# Antibody Fv design against an archaeal translation elongation factor-like protein

Target (unprefixed residues), translation elongation factor-like protein from Candidatus Woesearchaeota archaeon: MDEKELIGVVTHYFDKLGVCIIKLEKDIKIGDKIEFAVQEPFIQEVTSMQVEHKNVNEAKAGQEIGLKSDKQVHENNKVYRA

Starting Fv (heavy chain H:, light chain L:, each numbered sequentially): VH: QVQLVQSGAEVKKPGASVKVSCKASGYSFRSLEISWVRQAPGQGLEWMGVIAYMYSAEYAQKLQGRVTMTTDTSTSTAYMELRSLRSDDTAVYYCARLYGRTIVVWGQGTTVTVSS VL: DIQMTQSPSSLSASVGDRVTITCRASEDVSNYLSWYQQKPGKAPKLLIYAASKLETGVPSRFSGSGSGTDFTLTISSLQPEDFATYYCQQYYGTDTFGQGTKLEIK

Co-folded model of the target and the binder:
Amino acid sequence: MDEKELIGVVTHYFDKLGVCIIKLEKDIKIGDKIEFAVQEPFIQEVTSMQVEHKNVNEAKAGQEIGLKSDKQVHENNKVYRA
Amino acid sequence: QVQLVQSGAEVKKPGASVKVSCKASGYSFRSLEISWVRQAPGQGLEWMGVIAYMYSAEYAQKLQGRVTMTTDTSTSTAYMELRSLRSDDTAVYYCARLYGRTIVVWGQGTTVTVSS
Amino acid sequence: DIQMTQSPSSLSASVGDRVTITCRASEDVSNYLSWYQQKPGKAPKLLIYAASKLETGVPSRFSGSGSGTDFTLTISSLQPEDFATYYCQQYYGTDTFGQGTKLEIK
């Protein structure tokens, strides 16, 4: 039985910028692949992410990150490690 | 009741910088997405850029390099700084809150006059 | 950038007239188009979003139509308070505004 690792939840989507905010439950770093559990799930690589308006190479559980999603996502969408 | 209150009018000389503030109230700062738009006397509206809570701004191509947009979460305030001012930067500067991608709420405007 | 061209640049009309203002985008913007009203010395006010959706509190004499590249704002029966400058704005890509249409009393 394969259970997906929950890494966080989308808390907001800024439509104009194409940026989602994810509240992390697990650590994440540049190069990780993540899956957005939207109606048509999709996987993307974390090629950049920001904490408080600055690019970071890693972020810790409990932090909020911003990153551009390849497709529109919504508040409360779950994000899994892919 | 969402409100955007901007700082007061400014008079500047060419070559100086101006920093306009935009205080948001009646609204969660974590959902703040602010566009800046300016309007020269007798002219139309010109989009300058957009900034969201905790993510870096995007700027209009023609202003790239001269404009910086920031936020201060502790005061629920967005800022726009325009550097190397020229006489054709004389305008009313607006901050504006987005819902989705549409501007819904405008600040009252800040007149910036650049003259020798 | 996506260019927005409004027609006409100015228009004279009388109270009670039906007024039509058009906006053409240089590329397909789907329904990501807004209309704003601006009176002298005031900030713009949102009238229409998503090409045809009326903002809360805006009188029903205002309507919008169109999709893709061609859009229209209509005022069905012009009132004295409607004399203003009108702007379209696309928000599909980097925001751009039309140059404005000044609606004046005849």

Structures and outcomes alike are computed, so every verdict rests on prediction and none on an assay.

## Trial 1: H:R30E + H:S56Y

H:R30 in CDR-H1 forms a salt bridge with E64, and H:S56 in CDR-H2 hydrogen-bonds to Q50 through backbone and side chain. Substituting both gives a large predicted loss, and the starting Fv remains the working design. The variant cannot be placed reliably on the target. Glutamate could repel E64 and tyrosine could crowd Q50, but their effects cannot be separated.

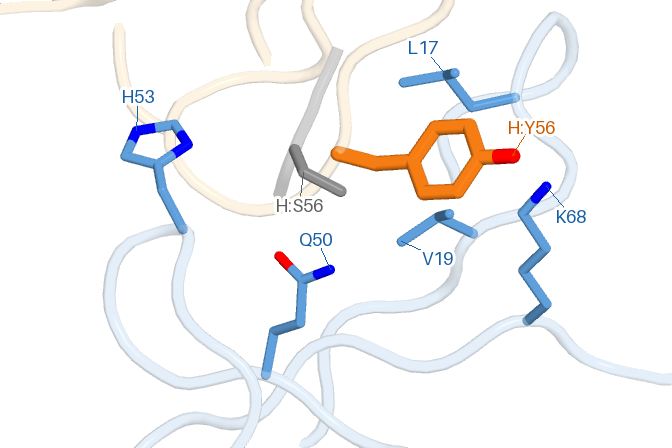
H:S56Y near Q50 and H53, overlaid on the earlier pose, with the old side chain gray, the new orange and target residues blue. Dashes in these pictures mark polar contacts in a single prediction; the text goes by what most predictions agree on, which may be fewer bonds.

## Trial 2: H:Y55S

H:Y55 in CDR-H2 lies against V19, Q50, G66 and K68, and its backbone hydrogen-bonds to H53. With serine, predicted affinity is about the same, so tyrosine stays. Of those contacts only V19 remains, and neighbouring backbone bonds to H53 and Q50 disappear. New bonds from H:S31 to H12 and H:E33 to D15 may compensate.

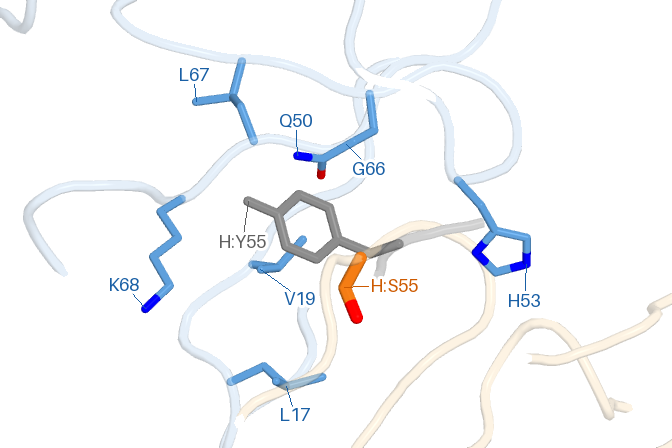
H:Y55S with V19, Q50, G66 and K68.

## Trial 3: H:L32H

H:L32 in CDR-H1 only grazes F14. Histidine is predicted to improve binding greatly and enters the working design. It too hardly reaches F14, while H:E33 gains contact with L17 and H:I51 loses H53. These shifts do not explain so large a gain; an effect on loop shape is possible.

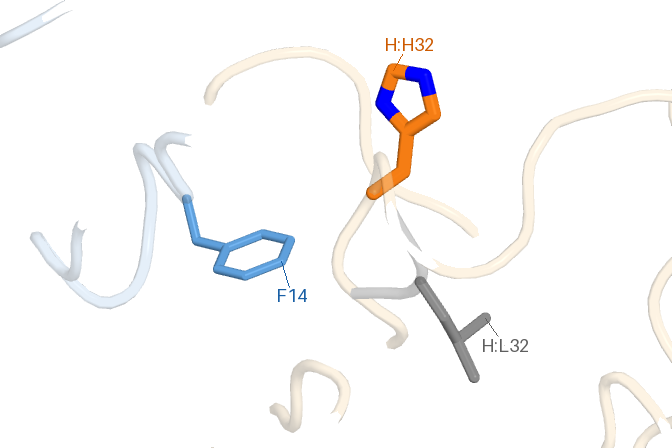
H:L32H beside F14.

## Trial 4: H:S31K

H:S31 in CDR-H1 makes slight contact with H12 and F14. Lysine leaves predicted binding essentially unchanged and is not kept. It rests on H12, bonds to it through the backbone and forms a salt bridge with E75, while H:E33 loses L17. An ion pair at the rim may barely repay the cost of immobilizing lysine.

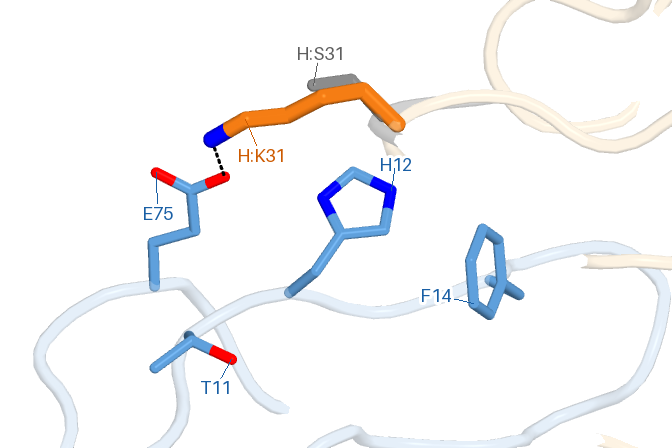
H:S31K with H12, F14 and E75.

## Trial 5: H:S56N

The H:S56 hydroxyl and backbone both hydrogen-bond to Q50. Asparagine underperforms in silico, so serine stays. The backbone bond survives, but the side chain now merely leans on Q50. Serine's short reach probably suits this bond better than a longer amide does.

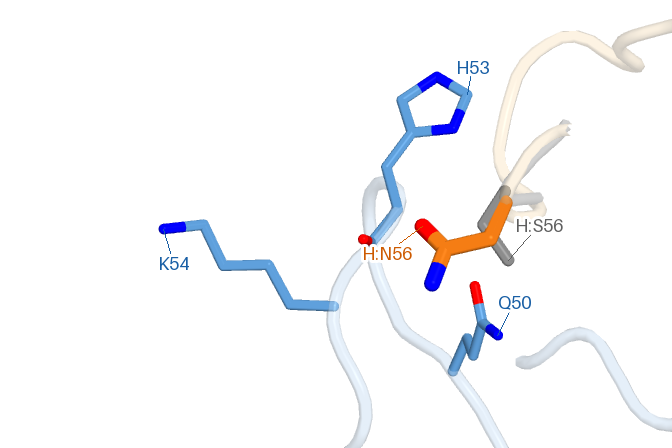
H:S56N near Q50, H53 and K54.

## Trial 6: H:E33D

H:E33 in CDR-H1 lies against F14, K16 and L17 and hydrogen-bonds to the backbone of the latter two. Shortening it to aspartate is predicted to impair binding severely, and glutamate is retained. No dependable pose emerges. Since the charge is unchanged, the likely problem is reach: one methylene less may leave the carboxylate short of the target's backbone.

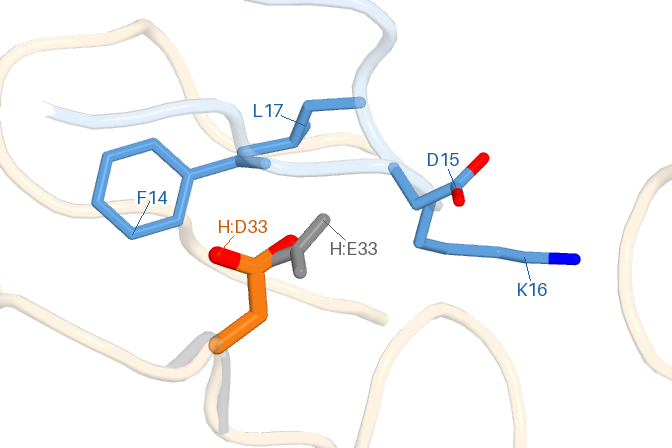
H:E33D overlaid on the earlier pose, with F14, D15, K16 and L17.

## Trial 7: H:A52F

H:A52 in CDR-H2 sets its methyl group against F14. Predicted affinity is far lower with phenylalanine, which is dropped. The modelled complex is too uncertain to show contacts, but the space beside F14 is plausibly too tight for another ring.

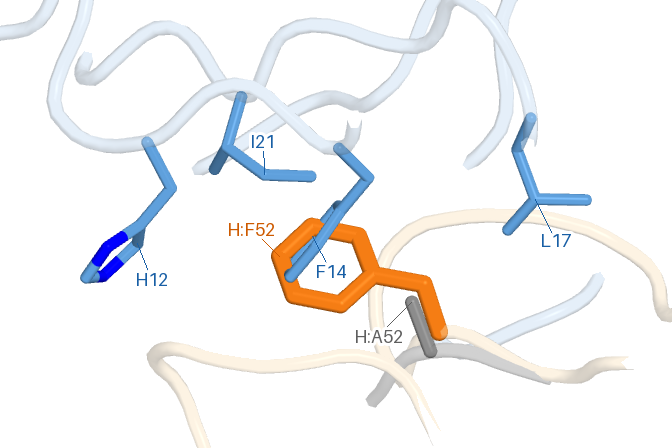
H:A52F overlaid on the earlier pose, with F14, L17 and I21.

## Trial 8: H:R101Y

H:R101 in CDR-H3 touches D15 and K16, bringing its positive charge close to that of K16. Tyrosine gives a predicted loss and is set aside. It touches the same residues without the repulsion, which suggests that a positive charge near D15, or a flexible side chain, is worth keeping.

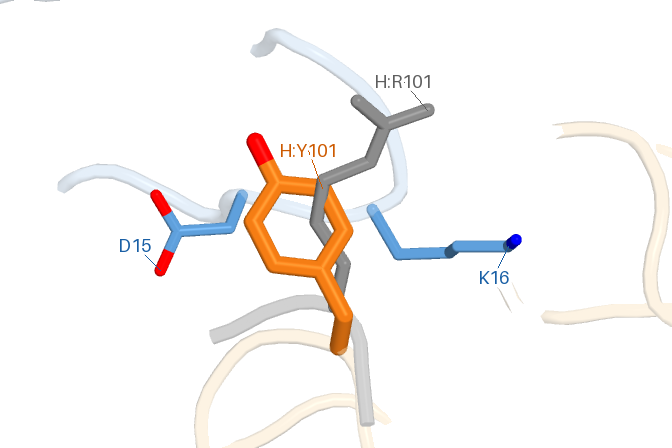
H:R101Y with D15 and K16.

## Trial 9: H:S31Y + H:Y55L

H:S31 skims H12 and F14, while H:Y55 covers V19, Q50, G66 and K68. The double substitution underperforms badly in silico, and neither is kept. H:Y31 rests on H12 and bonds to it through the backbone, H:L55 shifts toward F14, V19 and I21, and H:E33 trades packing on K16 for a bond to D15. Serine was tolerated at H:55, so losing that ring is an incomplete explanation; either new side chain might disturb the fit.

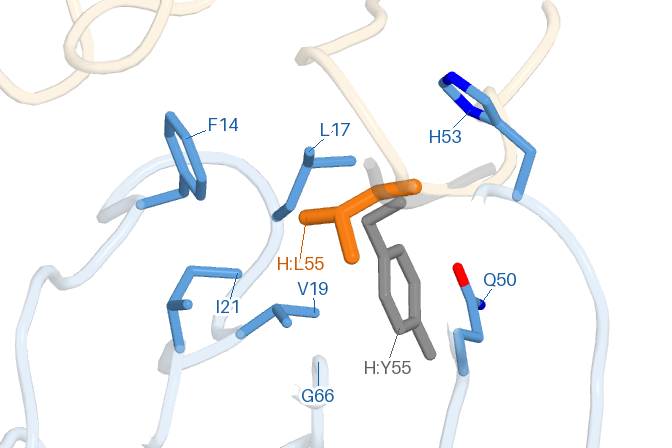
H:Y55L with F14, V19, I21 and Q50.

## Trial 10: H:R101K + L:Y91S

H:R101 lies against D15 and the like-charged K16, which L:Y91 in CDR-L3 only brushes. Together the substitutions yield a predicted gain, and both join the working design. H:K101 keeps both contacts without the close approach of charges, and the L:S91 backbone hydrogen-bonds to K16. Both may accommodate K16 better, though this trial cannot divide the credit.

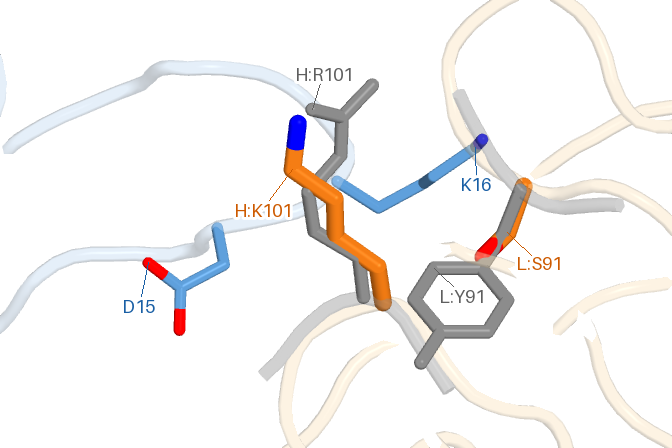
H:R101K + L:Y91S around D15 and K16.

## Trial 11: H:S31G + H:E58D

The H:S31 backbone now bonds to H12, and H:E58 in CDR-H2 touches L17 and forms a salt bridge with K68. Shrinking both makes little predicted difference, and the working design stands. The bond and bridge vanish, leaving faint contacts with H12, F14 and L17. Neither interaction appears essential, perhaps because water competes for these partners.

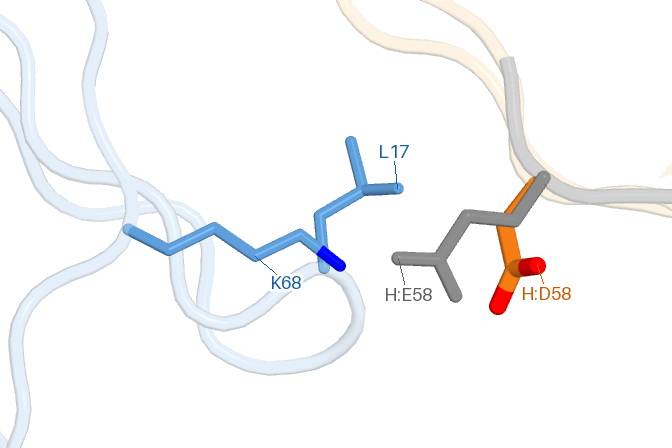
H:E58D with L17 and K68.

## Trial 12: H:A52N

H:A52 touches only F14. Predicted affinity is higher with asparagine, which is carried forward. H:N52 keeps F14, and the backbone bonds to H53 move from H:M54 and H:Y55 to H:N52 and H:Y53, although H:M54 retains its main-chain pairing. H:I51 regains H53 and H:Y53 bonds to E64, while H:E58 loses its bridge to K68. A compact polar residue may reseat the loop where phenylalanine seemingly cannot fit.

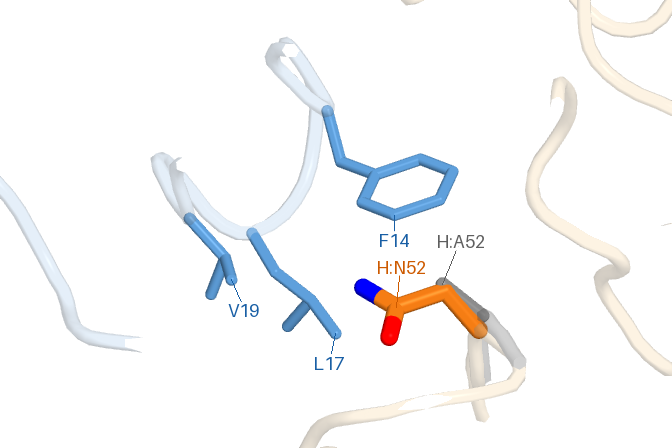
H:A52N with F14, L17 and V19.

## Trial 13: L:S52D

L:S52 in CDR-L2 has no persistent target contact. Aspartate is neutral in silico and is not adopted. It makes no lasting contact either, so its charge is probably too remote to matter.

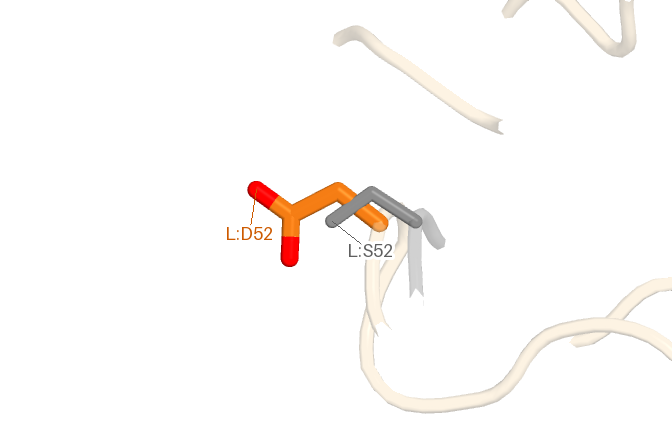
L:S52D, with no target residue close enough to draw.

## Trial 14: H:R30K + H:K101R

H:R30 pairs with E64, and H:K101 touches D15 and K16. The exchange is predicted to impair binding, so both residues stay as they are. H:K30 gives up E64 and only grazes F14, while H:R101 bridges to D15 but brings its charge near K16. H:E33 also loses packing on K16, and H:M54 its backbone bond to E52. Either substitution could be responsible.

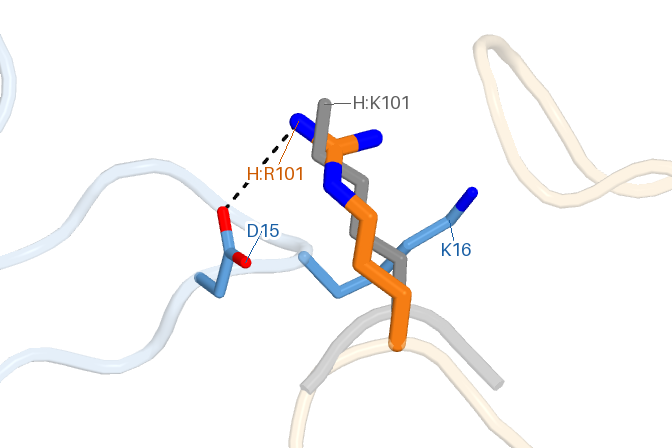
H:K101R with D15 and K16.

## Trial 15: L:T94A

L:T94 in CDR-L3 has no stable contact with the target. Predicted affinity holds level with alanine, and threonine remains. Alanine also stays clear, suggesting that this side chain matters little even though its neighbours L:G93 and L:D95 engage K16.

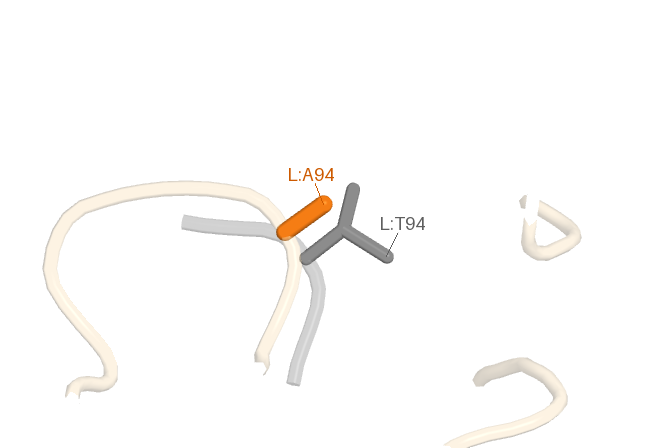
L:T94A, with no target residue within drawing range.

## Trial 16: H:K101R

H:K101, lying against D15 and K16, is now substituted alone. The result is a predicted loss, and lysine stays. Arginine again forms a salt bridge with D15 while approaching the charge of K16, so repulsion or bulk probably outweighs the bridge. This could account for trial 14 without H:R30K, and it supports a contribution from lysine in trial 10.

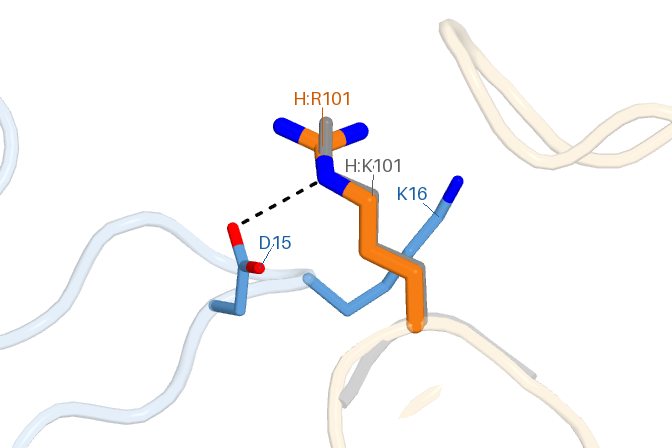
H:K101R beside D15 and K16.

## The final design

The best design carries H:L32H + H:A52N + H:R101K + L:Y91S. It far outperforms the starting Fv in silico, and its interface is predicted with confidence.

Final sequence: VH: QVQLVQSGAEVKKPGASVKVSCKASGYSFRSHEISWVRQAPGQGLEWMGVINYMYSAEYAQKLQGRVTMTTDTSTSTAYMELRSLRSDDTAVYYCARLYGKTIVVWGQGTTVTVSS VL: DIQMTQSPSSLSASVGDRVTITCRASEDVSNYLSWYQQKPGKAPKLLIYAASKLETGVPSRFSGSGSGTDFTLTISSLQPEDFATYYCQQSYGTDTFGQGTKLEIK

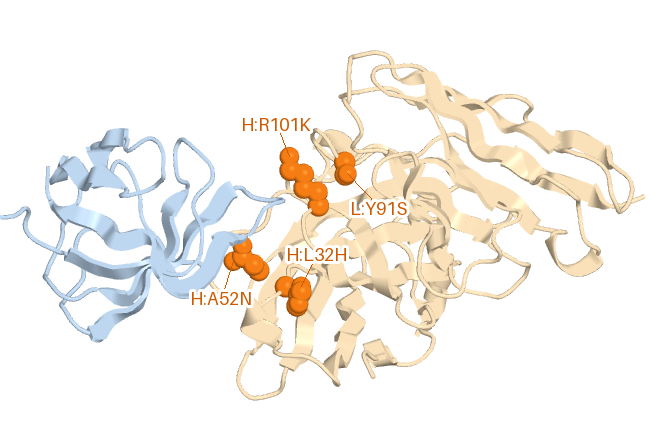
The final complex, with the target pale blue, the binder pale orange and the side chains that differ from the start as orange spheres.

## What this target wants from a binder

The predictions favor a close fit around the segment from F14 to L17. H:33 needs glutamate's reach to the backbone of K16 and L17. K16 also meets H:L98, the backbones of L:S91 and L:G93, and the carboxylate of L:D95. Beside it, H:101 does better with lysine than with arginine or tyrosine. Histidine is strongly favored over leucine at H:32, for reasons the contacts leave open.

CDR-H2 carries the other side of the modelled interface. It favors compact asparagine at H:52 against F14 and serine at H:56 for Q50. H:M54 lies on I21, V51, E64 and I65 and pairs with the backbone of E52 and H53, though it was never varied. Nearby, H:R30 is prudent to keep for E64, but was never changed alone.

The predictions argue against shortening H:33, placing a ring at H:52, enlarging H:56, or combining H:S31Y + H:Y55L. They show little response to serine at H:55, the substitutions at L:52 and L:94, or salt bridges to E75 and K68, so an added contact alone is weak evidence of a better design.